# Reading a nanobody's interface with a putative pre-16S rRNA nuclease

The target is a putative pre-16S rRNA nuclease from bacteria, possibly just one domain of it: MRILALDIGDRRIGVAMSDPVGILATPHSIIGRTADADDMAAIVKILEQYQIKKIVVGFPIKLDGNVGDQAIKVQVFVEHLVAHTGVPVEYRDERMSTVSARRLMQQSRTKKVKQKVHDDAAAAAVILQSYLDEQAPSVDL

The starting binder is a nanobody of 114 residues: QVQLVETGGGLVQPGGSLRLSCTASGFTSSNGVMTWYRQAPGKQRELVAVIMLRDGAPNYTDSVRGRFTISRDNTKNMVYLQMNSLKPEDTAVYYCNVNANRSWGQGTQVTVSS

Here is the predicted structure of the unmutated complex.
């Protein structure tokens, strides 16, 4: 089963996708946000092309501030997406995905690799990989 | 296919307390988000509180921080909203949702009136 992950920001949406068996997450693309309808259409095209049956979305929680503003923006967009497509969404705590991505890249050989890790599609892939690892029955803990 | 049932609303005086309960059936993920919202008549639905199901980490909007507490019963598929020091502006229908479930429950009415 192929699963899509979204990292929904104000200006960009990072997109990651699993393999058909649901073991490995890879970065797929970045959607430059313009209007919600255009952003939605870009996501729908991906859902149809790859026959996606489930979406994972990073939930924007910030420990130092009001969660309402950004979380509401993401939730409103996701509510529209679910209403339009009927594809179920699961939110994930993006705090873990950000920490995991930075730990993996601290062993990087060069600064250039760090720039690629901060890509919104790479952030979405870390979120998705964390989800896939939890679903596997015999994953190394 | 997730079904959401909110209970525990009622009529209270300012300064009073209520405890809301949310039951989510048909939801099986251990790493999700449960959220309480409220909607007053003629207003948009607004976020109140959120809890991470994995570790129980909560967060709140500023208007309820310090007065409301969201919690989870680890032995049951239930989430609670303890509402203390209630104010008339807390009057609303309260809804819970898990992740971005398409179907909403009926909600539970909270009325704070002297």
């Amino acid at each position: 089963m192929r699963i899509l992950a979204l990292d929904i920001g104000d200006r960009r949406i990072g997109v990651a996708m699993s393999d058909p068996v649901g073991i490995l997450a890879t970065p797929h693309s970045i959607i430059g946000r313009t209007a919600d309808a255009d952003d939605m259409a870009a996501i729908v095209k991906i859902l149809e092309q790859y026959q996606i049956k489930k979406i994972v979305v990073g939930f924007p929680i910030k420990l130092d501030g009001n969660v309402g503003d950004q979380a509401i923006k993401v939730q409103v967009f996701v509510e529209h997406l679910v209403a339009h497509t009927g594809v179920p969404v699961e939110y994930r705590d993006e705090r873990m995905s950000t920490v995991s991505a930075r730990r993996l890249m601290q062993q990087s050989r060069t600064k250039k690799v760090k720039q690629k890790v901060h890509d919104d599609a790479a952030a979405a892939a870390v979120i998705l990989q964390s989800y896939l690892d939890e679903q596997a029955p015999s994953v190394d803990l | 296919q997730v079904q959401l049932v909110e209970t525990g609303g009622g009529l209270v005086q300012p300064g009073g307390s209520l405890r809301l309960s949310c039951t989510a059936s048909g939801f099986t993920s251990s790493n999700g988000v449960m959220t309480w919202y409220r909607q007053a008549p003629g207003k948009q639905r607004e976020l109140v509180a959120v809890i991470m199901l994995r570790d129980g980490a909560p967060n709140y909007t500023d208007s309820v921080r310090g007065r409301f507490t969201i919690s989870r019963d680890n032995t049951k598929n239930m989430v609670y909203l303890q509402m203390n020091s209630l104010k008339p502006e807390d009057t609303a229908v309260y809804y819970c949702n898990v992740n971005a479930n398409r179907s909403w429950g009926q909600g539970t009415q909270v009325t704070v009136s002297s």

The site on the target combines strand residues (F59 and V89 to D93), a loop running through I61 and V67, and helical residues such as I72, Q75, V82 and R95. It mixes hydrophobic and aromatic side chains with charged ones, and the nanobody meets it with all three CDR loops and some framework. Numbering is sequential along each chain, not an antibody scheme.

No experiment backs what follows: the structures and binding outcomes are all computed predictions. Each mutant is built on, and compared with, the best design so far, called the baseline.

1. Which way does affinity move with M52->F and R54->S in CDR2, plus A100->V in CDR3? Downward, in the prediction. In the baseline, the binder's M52 lies against the target's F59, I61, D93 and R95, its R54 forms a salt bridge with E134, and its A100 sits on V89 and Y91. The mutant cannot be placed reliably, so its contacts are unknown. Added bulk or the missing positive charge could be responsible, and the starting design stays.

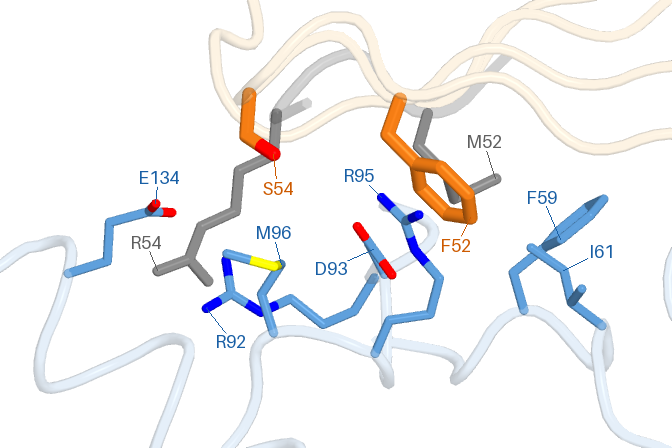
M52->F and R54->S near the target's F59, I61, D93, R95 and E134, with old side chains in gray, new ones in orange and target residues in blue. Each close-up shows one of several predicted models, with close polar atoms joined by dashes; only those that persist from model to model count as bonds in the text.

2. Does A100->P, in CDR3, tend to improve or spoil binding? It is predicted to spoil it. The binder's alanine rests on the target's strand at V89 and Y91, while the proline mutant finds no dependable pose. Proline restricts the backbone and has no amide hydrogen to donate, either of which might be awkward beside a strand. The baseline keeps alanine.

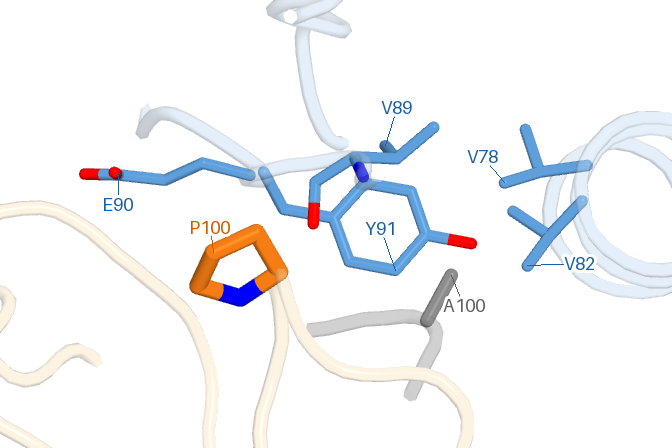
A100->P laid onto the earlier design's pose, near the target's V82, V89 and Y91.

3. Is binding gained or reduced with N31->G and V33->Y in CDR1, plus D55->E in CDR2? Reduced, as modelled. The binder's N31 starts against the target's R92, its V33 against F59 and Y91, and its D55 in a salt bridge with R95. The mutant's placement is too uncertain to read. Tyrosine may be too large for the space between two aromatic residues, but these changes cannot be separated, and none is kept.

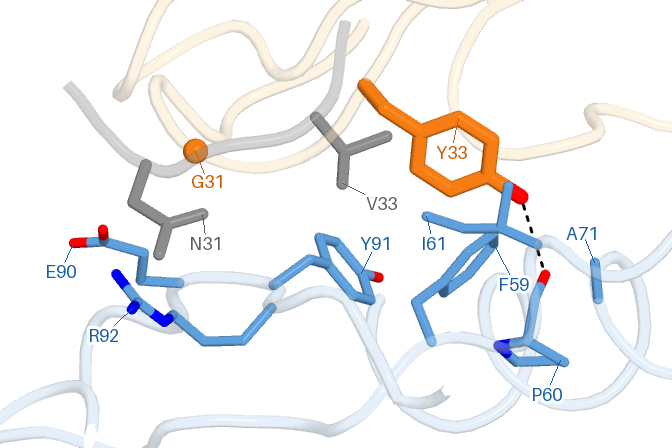
V33->Y and N31->G near the target's F59, Y91 and R92.

4. Where does S29->E, in CDR1, take the affinity? Nowhere much; the predicted value stays put. The binder's serine hydrogen-bonds to the target's E90. Glutamate still touches E90 but brings a like charge close to it. That this costs so little suggests an exposed, forgiving position. Serine stays.

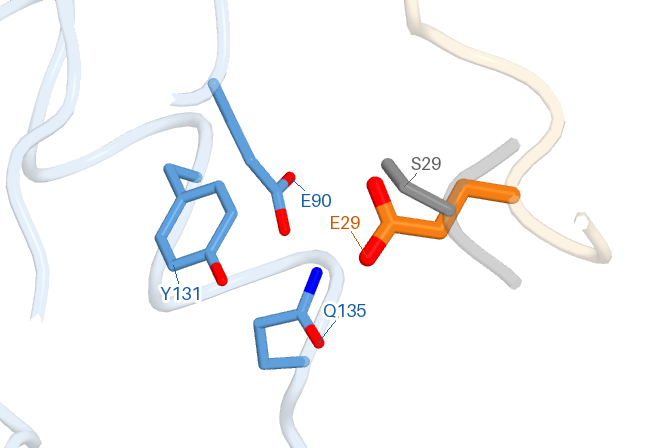
S29->E with the target's E90, Y131 and Q135.

5. Do N31->S in CDR1 and N99->W and A100->I in CDR3 help or harm binding? They are expected to harm it. In the baseline, the binder's N31, N99 and A100 together cover the target's strand from V89 to R92. No trustworthy complex emerges for the mutant. Two much larger neighboring side chains might crowd that strand, though the CDR1 change could also contribute. The baseline is unchanged.

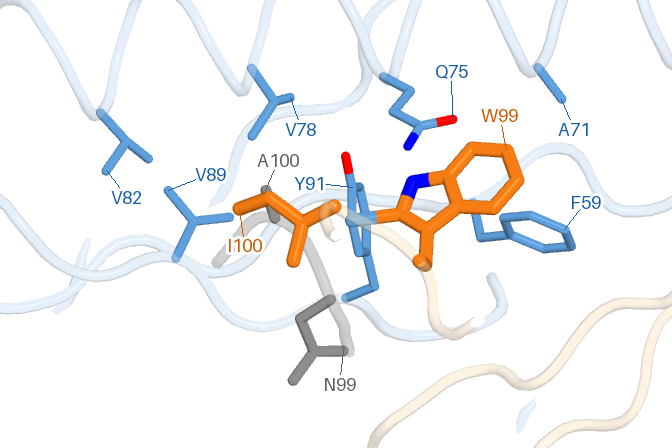
N99->W and A100->I near the target's Q75, V78, V82, V89 and Y91.

6. Does CDR1's S29->T gain or lose binding? Neither; the computed result is about the same. Threonine keeps a hydroxyl group, yet it only grazes the target's E90, where serine makes a hydrogen bond. That bond apparently contributes little, and the substitution is not adopted.

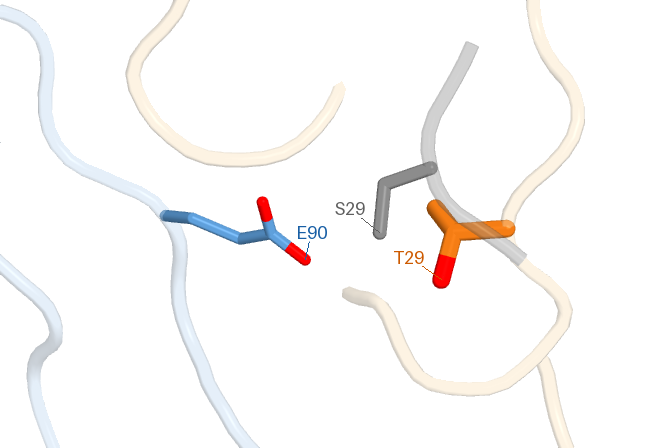
S29->T beside the target's E90.

7. In which direction do R54->P in CDR2 and N99->M and R102->S in CDR3 move affinity? The prediction points downward. The binder gives up the arginine that pairs with the target's E134, the asparagine lying on E90 and Y91, and the arginine resting on V82. The mutant has no convincing pose to show what replaces them. With two charges removed and a proline added, several causes are plausible. All three substitutions are dropped.

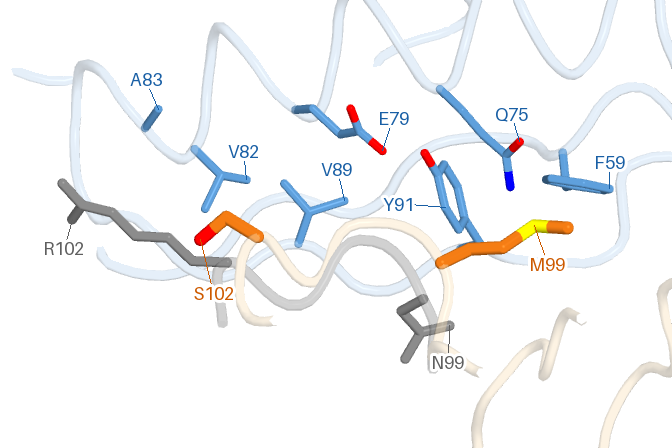
N99->M and R102->S laid onto the earlier design's pose, near the target's V82, V89 and Y91.

8. Is S29->K, in CDR1, likely to improve or spoil binding? It seems to do neither in the model. Lysine could complement the target's E90, but it lies against it without a salt bridge and comes near the target's positive K54. The pose shifts: the binder's Y37 reaches I72, and its N59 leaves V67 for L63 and the backbone of I61. Acidic, neutral and basic residues all fare alike at position 29, so serine remains.

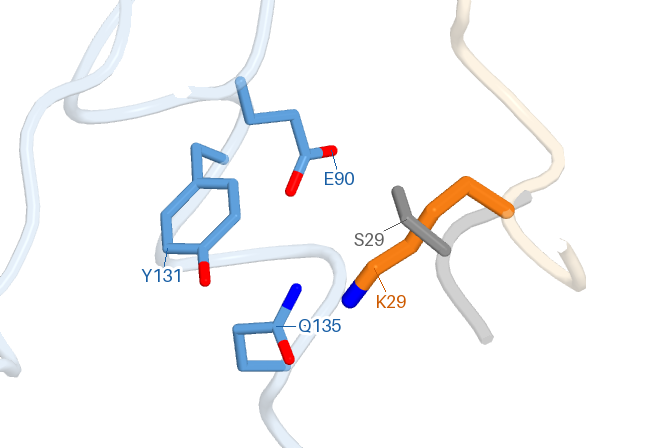
S29->K with the target's E90, Y131 and Q135.

9. Is binding gained or reduced with A57->G, in CDR2? Gained, according to the prediction. The binder's alanine only brushes the target's R95, whereas glycine makes backbone-to-backbone hydrogen bonds with the target's G65 and V67. Losing the methyl group probably lets the two loops approach, or permits a backbone shape that alanine disfavors. As the pose shifts, the binder's T35 hydrogen-bonds to Q75 and its N59 to D69, while its Y37 stops resting on Q75. This mutant becomes the baseline.

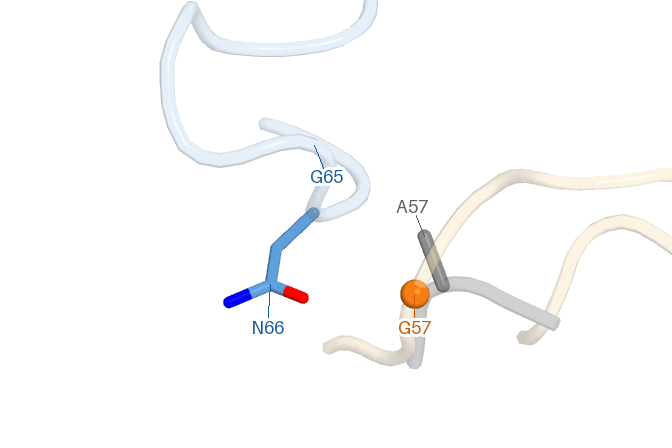
A57->G beside the target's G65 and N66, with the old binder laid onto the new pose.

10. What does N31->T, in CDR1, do to affinity? As computed, it leaves it about level. In the shifted pose, the binder's N31 hydrogen-bonds to the target's E134. Threonine has only glancing contact with E90, Y91, R92 and E134, and the salt bridge from the binder's D55 to R95 also disappears. Neither polar link seems essential here. The baseline keeps asparagine.

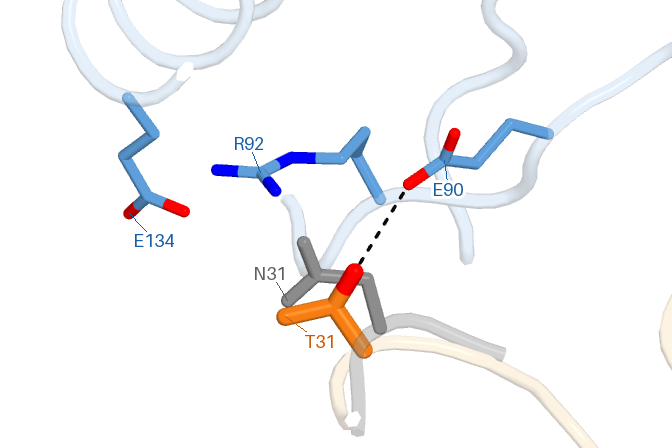
N31->T near the target's E90, R92 and E134.

11. Does N99->D, in CDR3, tend to help or spoil binding? It is predicted to help. Aspartate keeps the asparagine's contact with the target's Y91 and also touches E90, an unpromising meeting of two negative charges. Elsewhere, the binder's A100 gains a backbone hydrogen bond with the target's V89, and its M52 reaches V67. A better-seated CDR3 may outweigh the repulsion, although the contacts do not explain why aspartate would produce it. D99 joins G57 in the baseline.

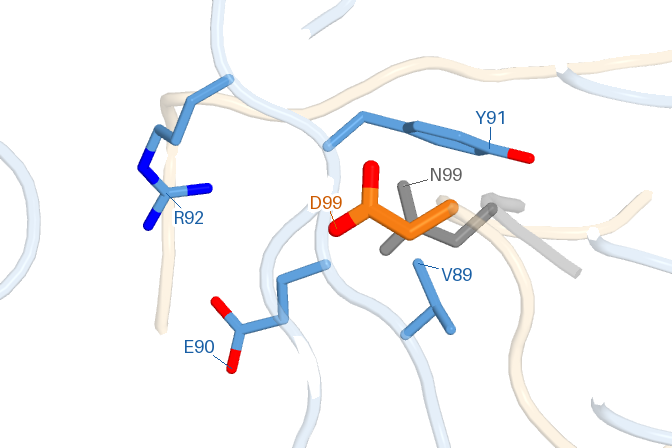
N99->D beside the target's V89, E90, Y91 and R92.

12. Do G32->K in CDR1 and D55->S and N59->F in CDR2 bring a gain or a reduction in binding? A predicted gain. The binder's G32 has no lasting contact, but K32 forms a salt bridge with the target's E90, perhaps also offsetting the nearby charge of the binder's D99. Position 55 trades a backbone hydrogen bond with the target's R95 for a serine hydrogen bond to D93. At binder position 59, hydrogen bonds to V67 and D69 give way to an aromatic ring lying on V67, G68 and I72, a largely nonpolar patch. The binder's V50 also picks up I72 and its R102 regains V82, while its N31 lets go of R92 and E134, and its L47 of Q75. No single substitution can take the credit, and all three are carried forward.

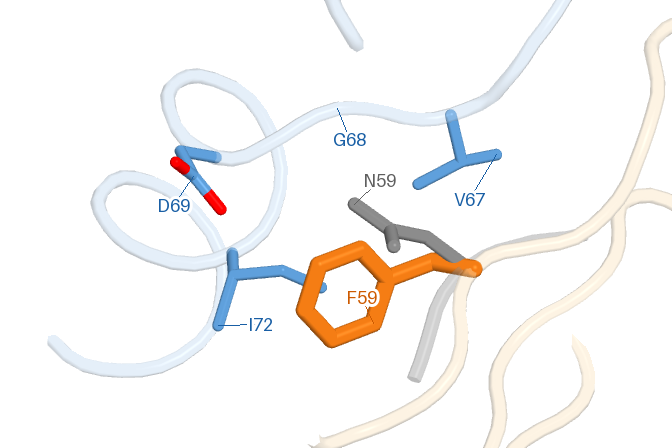
N59->F against the target's V67, G68, D69 and I72.

13. Which way does affinity go with M52->L, in CDR2? Nowhere; modelled binding holds about steady. Leucine keeps methionine's contacts with the target's F59 and I61 but not with D93. The binder's D99 gains a hydrogen bond to the backbone of Y91, while its V50 loses I72, its S55 loses D93 and its G57 loses the bond to V67. Covering the hydrophobic pair may be this position's main job, which either residue can do. Methionine stays.

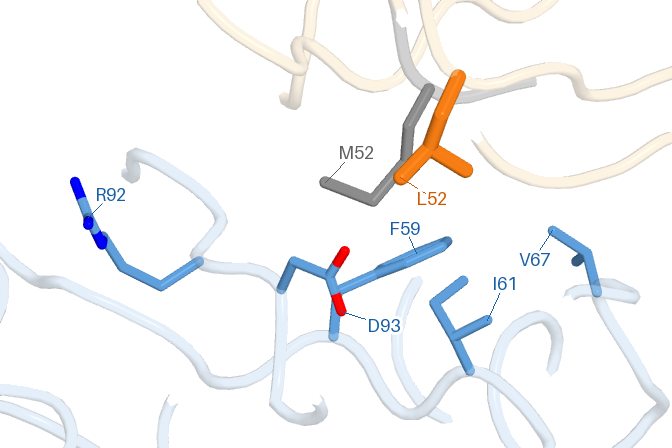
M52->L with the target's F59, I61, V67 and D93.

14. Does R102->K, in CDR3, improve or spoil binding? It spoils it badly, by prediction. The binder's arginine rests on the target's V82, while lysine holds no stable contact and the nanobody adopts a different pose. Positive charge alone is evidently not enough. Arginine's reach and flat guanidinium group may matter, though one contact hardly explains so large a drop. R102 is retained.

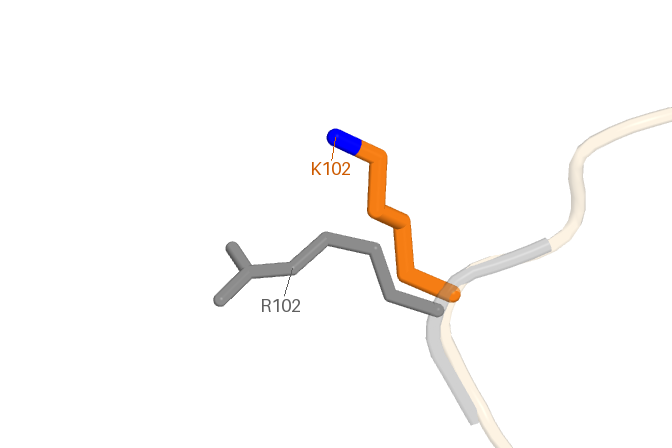
R102->K in close-up, with the old binder laid onto the new pose.

15. Is binding gained or reduced with N31->L, in CDR1? Sharply reduced, in the computation. The binder's asparagine by now only skims the target's Y91 and D93. Leucine makes no consistent contact, and the nanobody docks differently. So light a contact does not account for the loss. Since threonine is tolerated on an earlier baseline, the loop may need a small polar residue here. Asparagine remains.

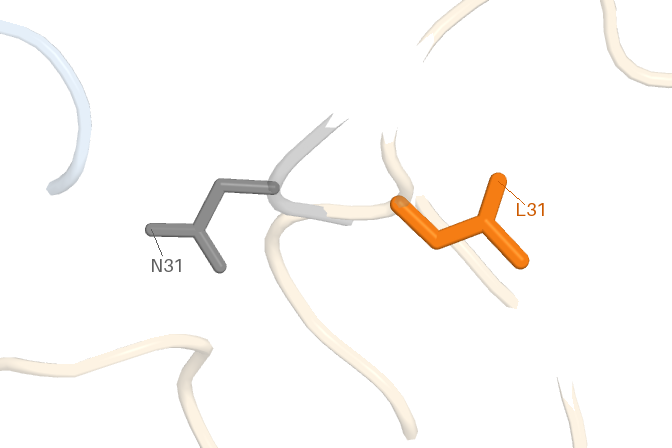
N31->L in close-up, with the old binder laid onto the new pose.

16. Where does affinity head with V33->I in CDR1, plus V50->H and P58->L in CDR2? Steeply downward, as predicted. The binder's I33 still meets the target's F59 and Y91. Histidine at position 50 gives up valine's packing on V67, I72 and Q75 for contact with the target's F59 and a hydrogen bond to Q75. L58, like the proline, is only marginally in touch with the target's loop. The binder's G57 loses its backbone bonds to G65 and V67, and its S55 loses D93. Its L47 gains Q75, and its D99 comes up against the like-charged E90. A polar ring at position 50 or the missing proline could unseat CDR2, but neither is tested alone. The baseline stands.

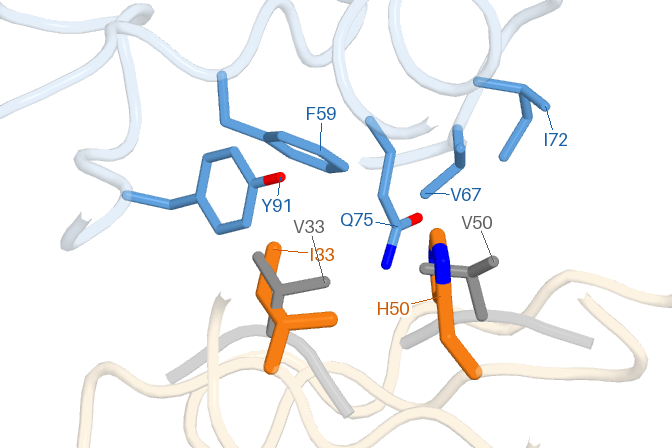
V50->H and V33->I among the target's F59, V67, I72, Q75 and Y91.

The best design is mutant 12, carrying G32->K, D55->S, A57->G, N59->F and N99->D. It is predicted to bind far better than the start, with a confidently modelled interface: QVQLVETGGGLVQPGGSLRLSCTASGFTSSNKVMTWYRQAPGKQRELVAVIMLRSGGPFYTDSVRGRFTISRDNTKNMVYLQMNSLKPEDTAVYYCNVDANRSWGQGTQVTVSS

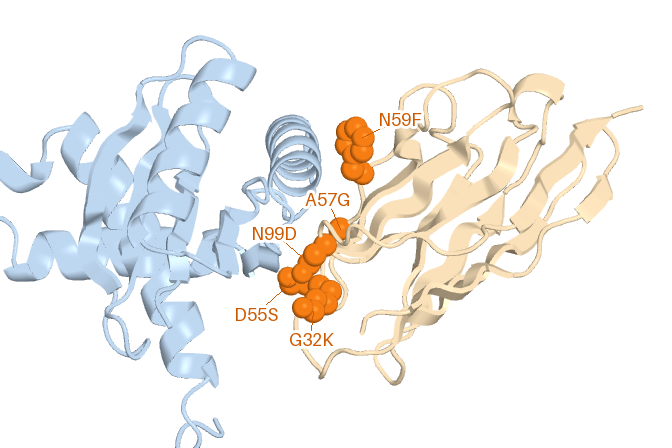
The final complex, with the target in pale blue, the binder in pale orange and the side chains that differ from the start as orange spheres.

What does this target want from a binder? The predictions favor a hydrophobic center: the binder's V33 on the target's F59 and Y91, methionine or leucine at 52 on F59 and I61, and the binder's L47, V50 and F59 around the target's I72. They favor glycine at binder position 57, where the backbone pairs with the target's G65 and V67, and aspartate at 99, against Y91. These are the two substitutions that improve predicted binding on their own.

Around that center, the favored design pairs the binder's K32 with the target's E90, its S55 with D93, its T35 with Q75 and its Y37 with E79, and rests its R102 on V82. K32, S55 and the binder's F59 are supported only as a group. Binder position 29 tolerates every substitution tried.

The predictions argue against proline at binder position 100, lysine at 102 and leucine at 31. Larger residues at 33, 99 and 100, and histidine at 50, also appear in weaker designs, but only alongside other changes, so they call for caution without being ruled out.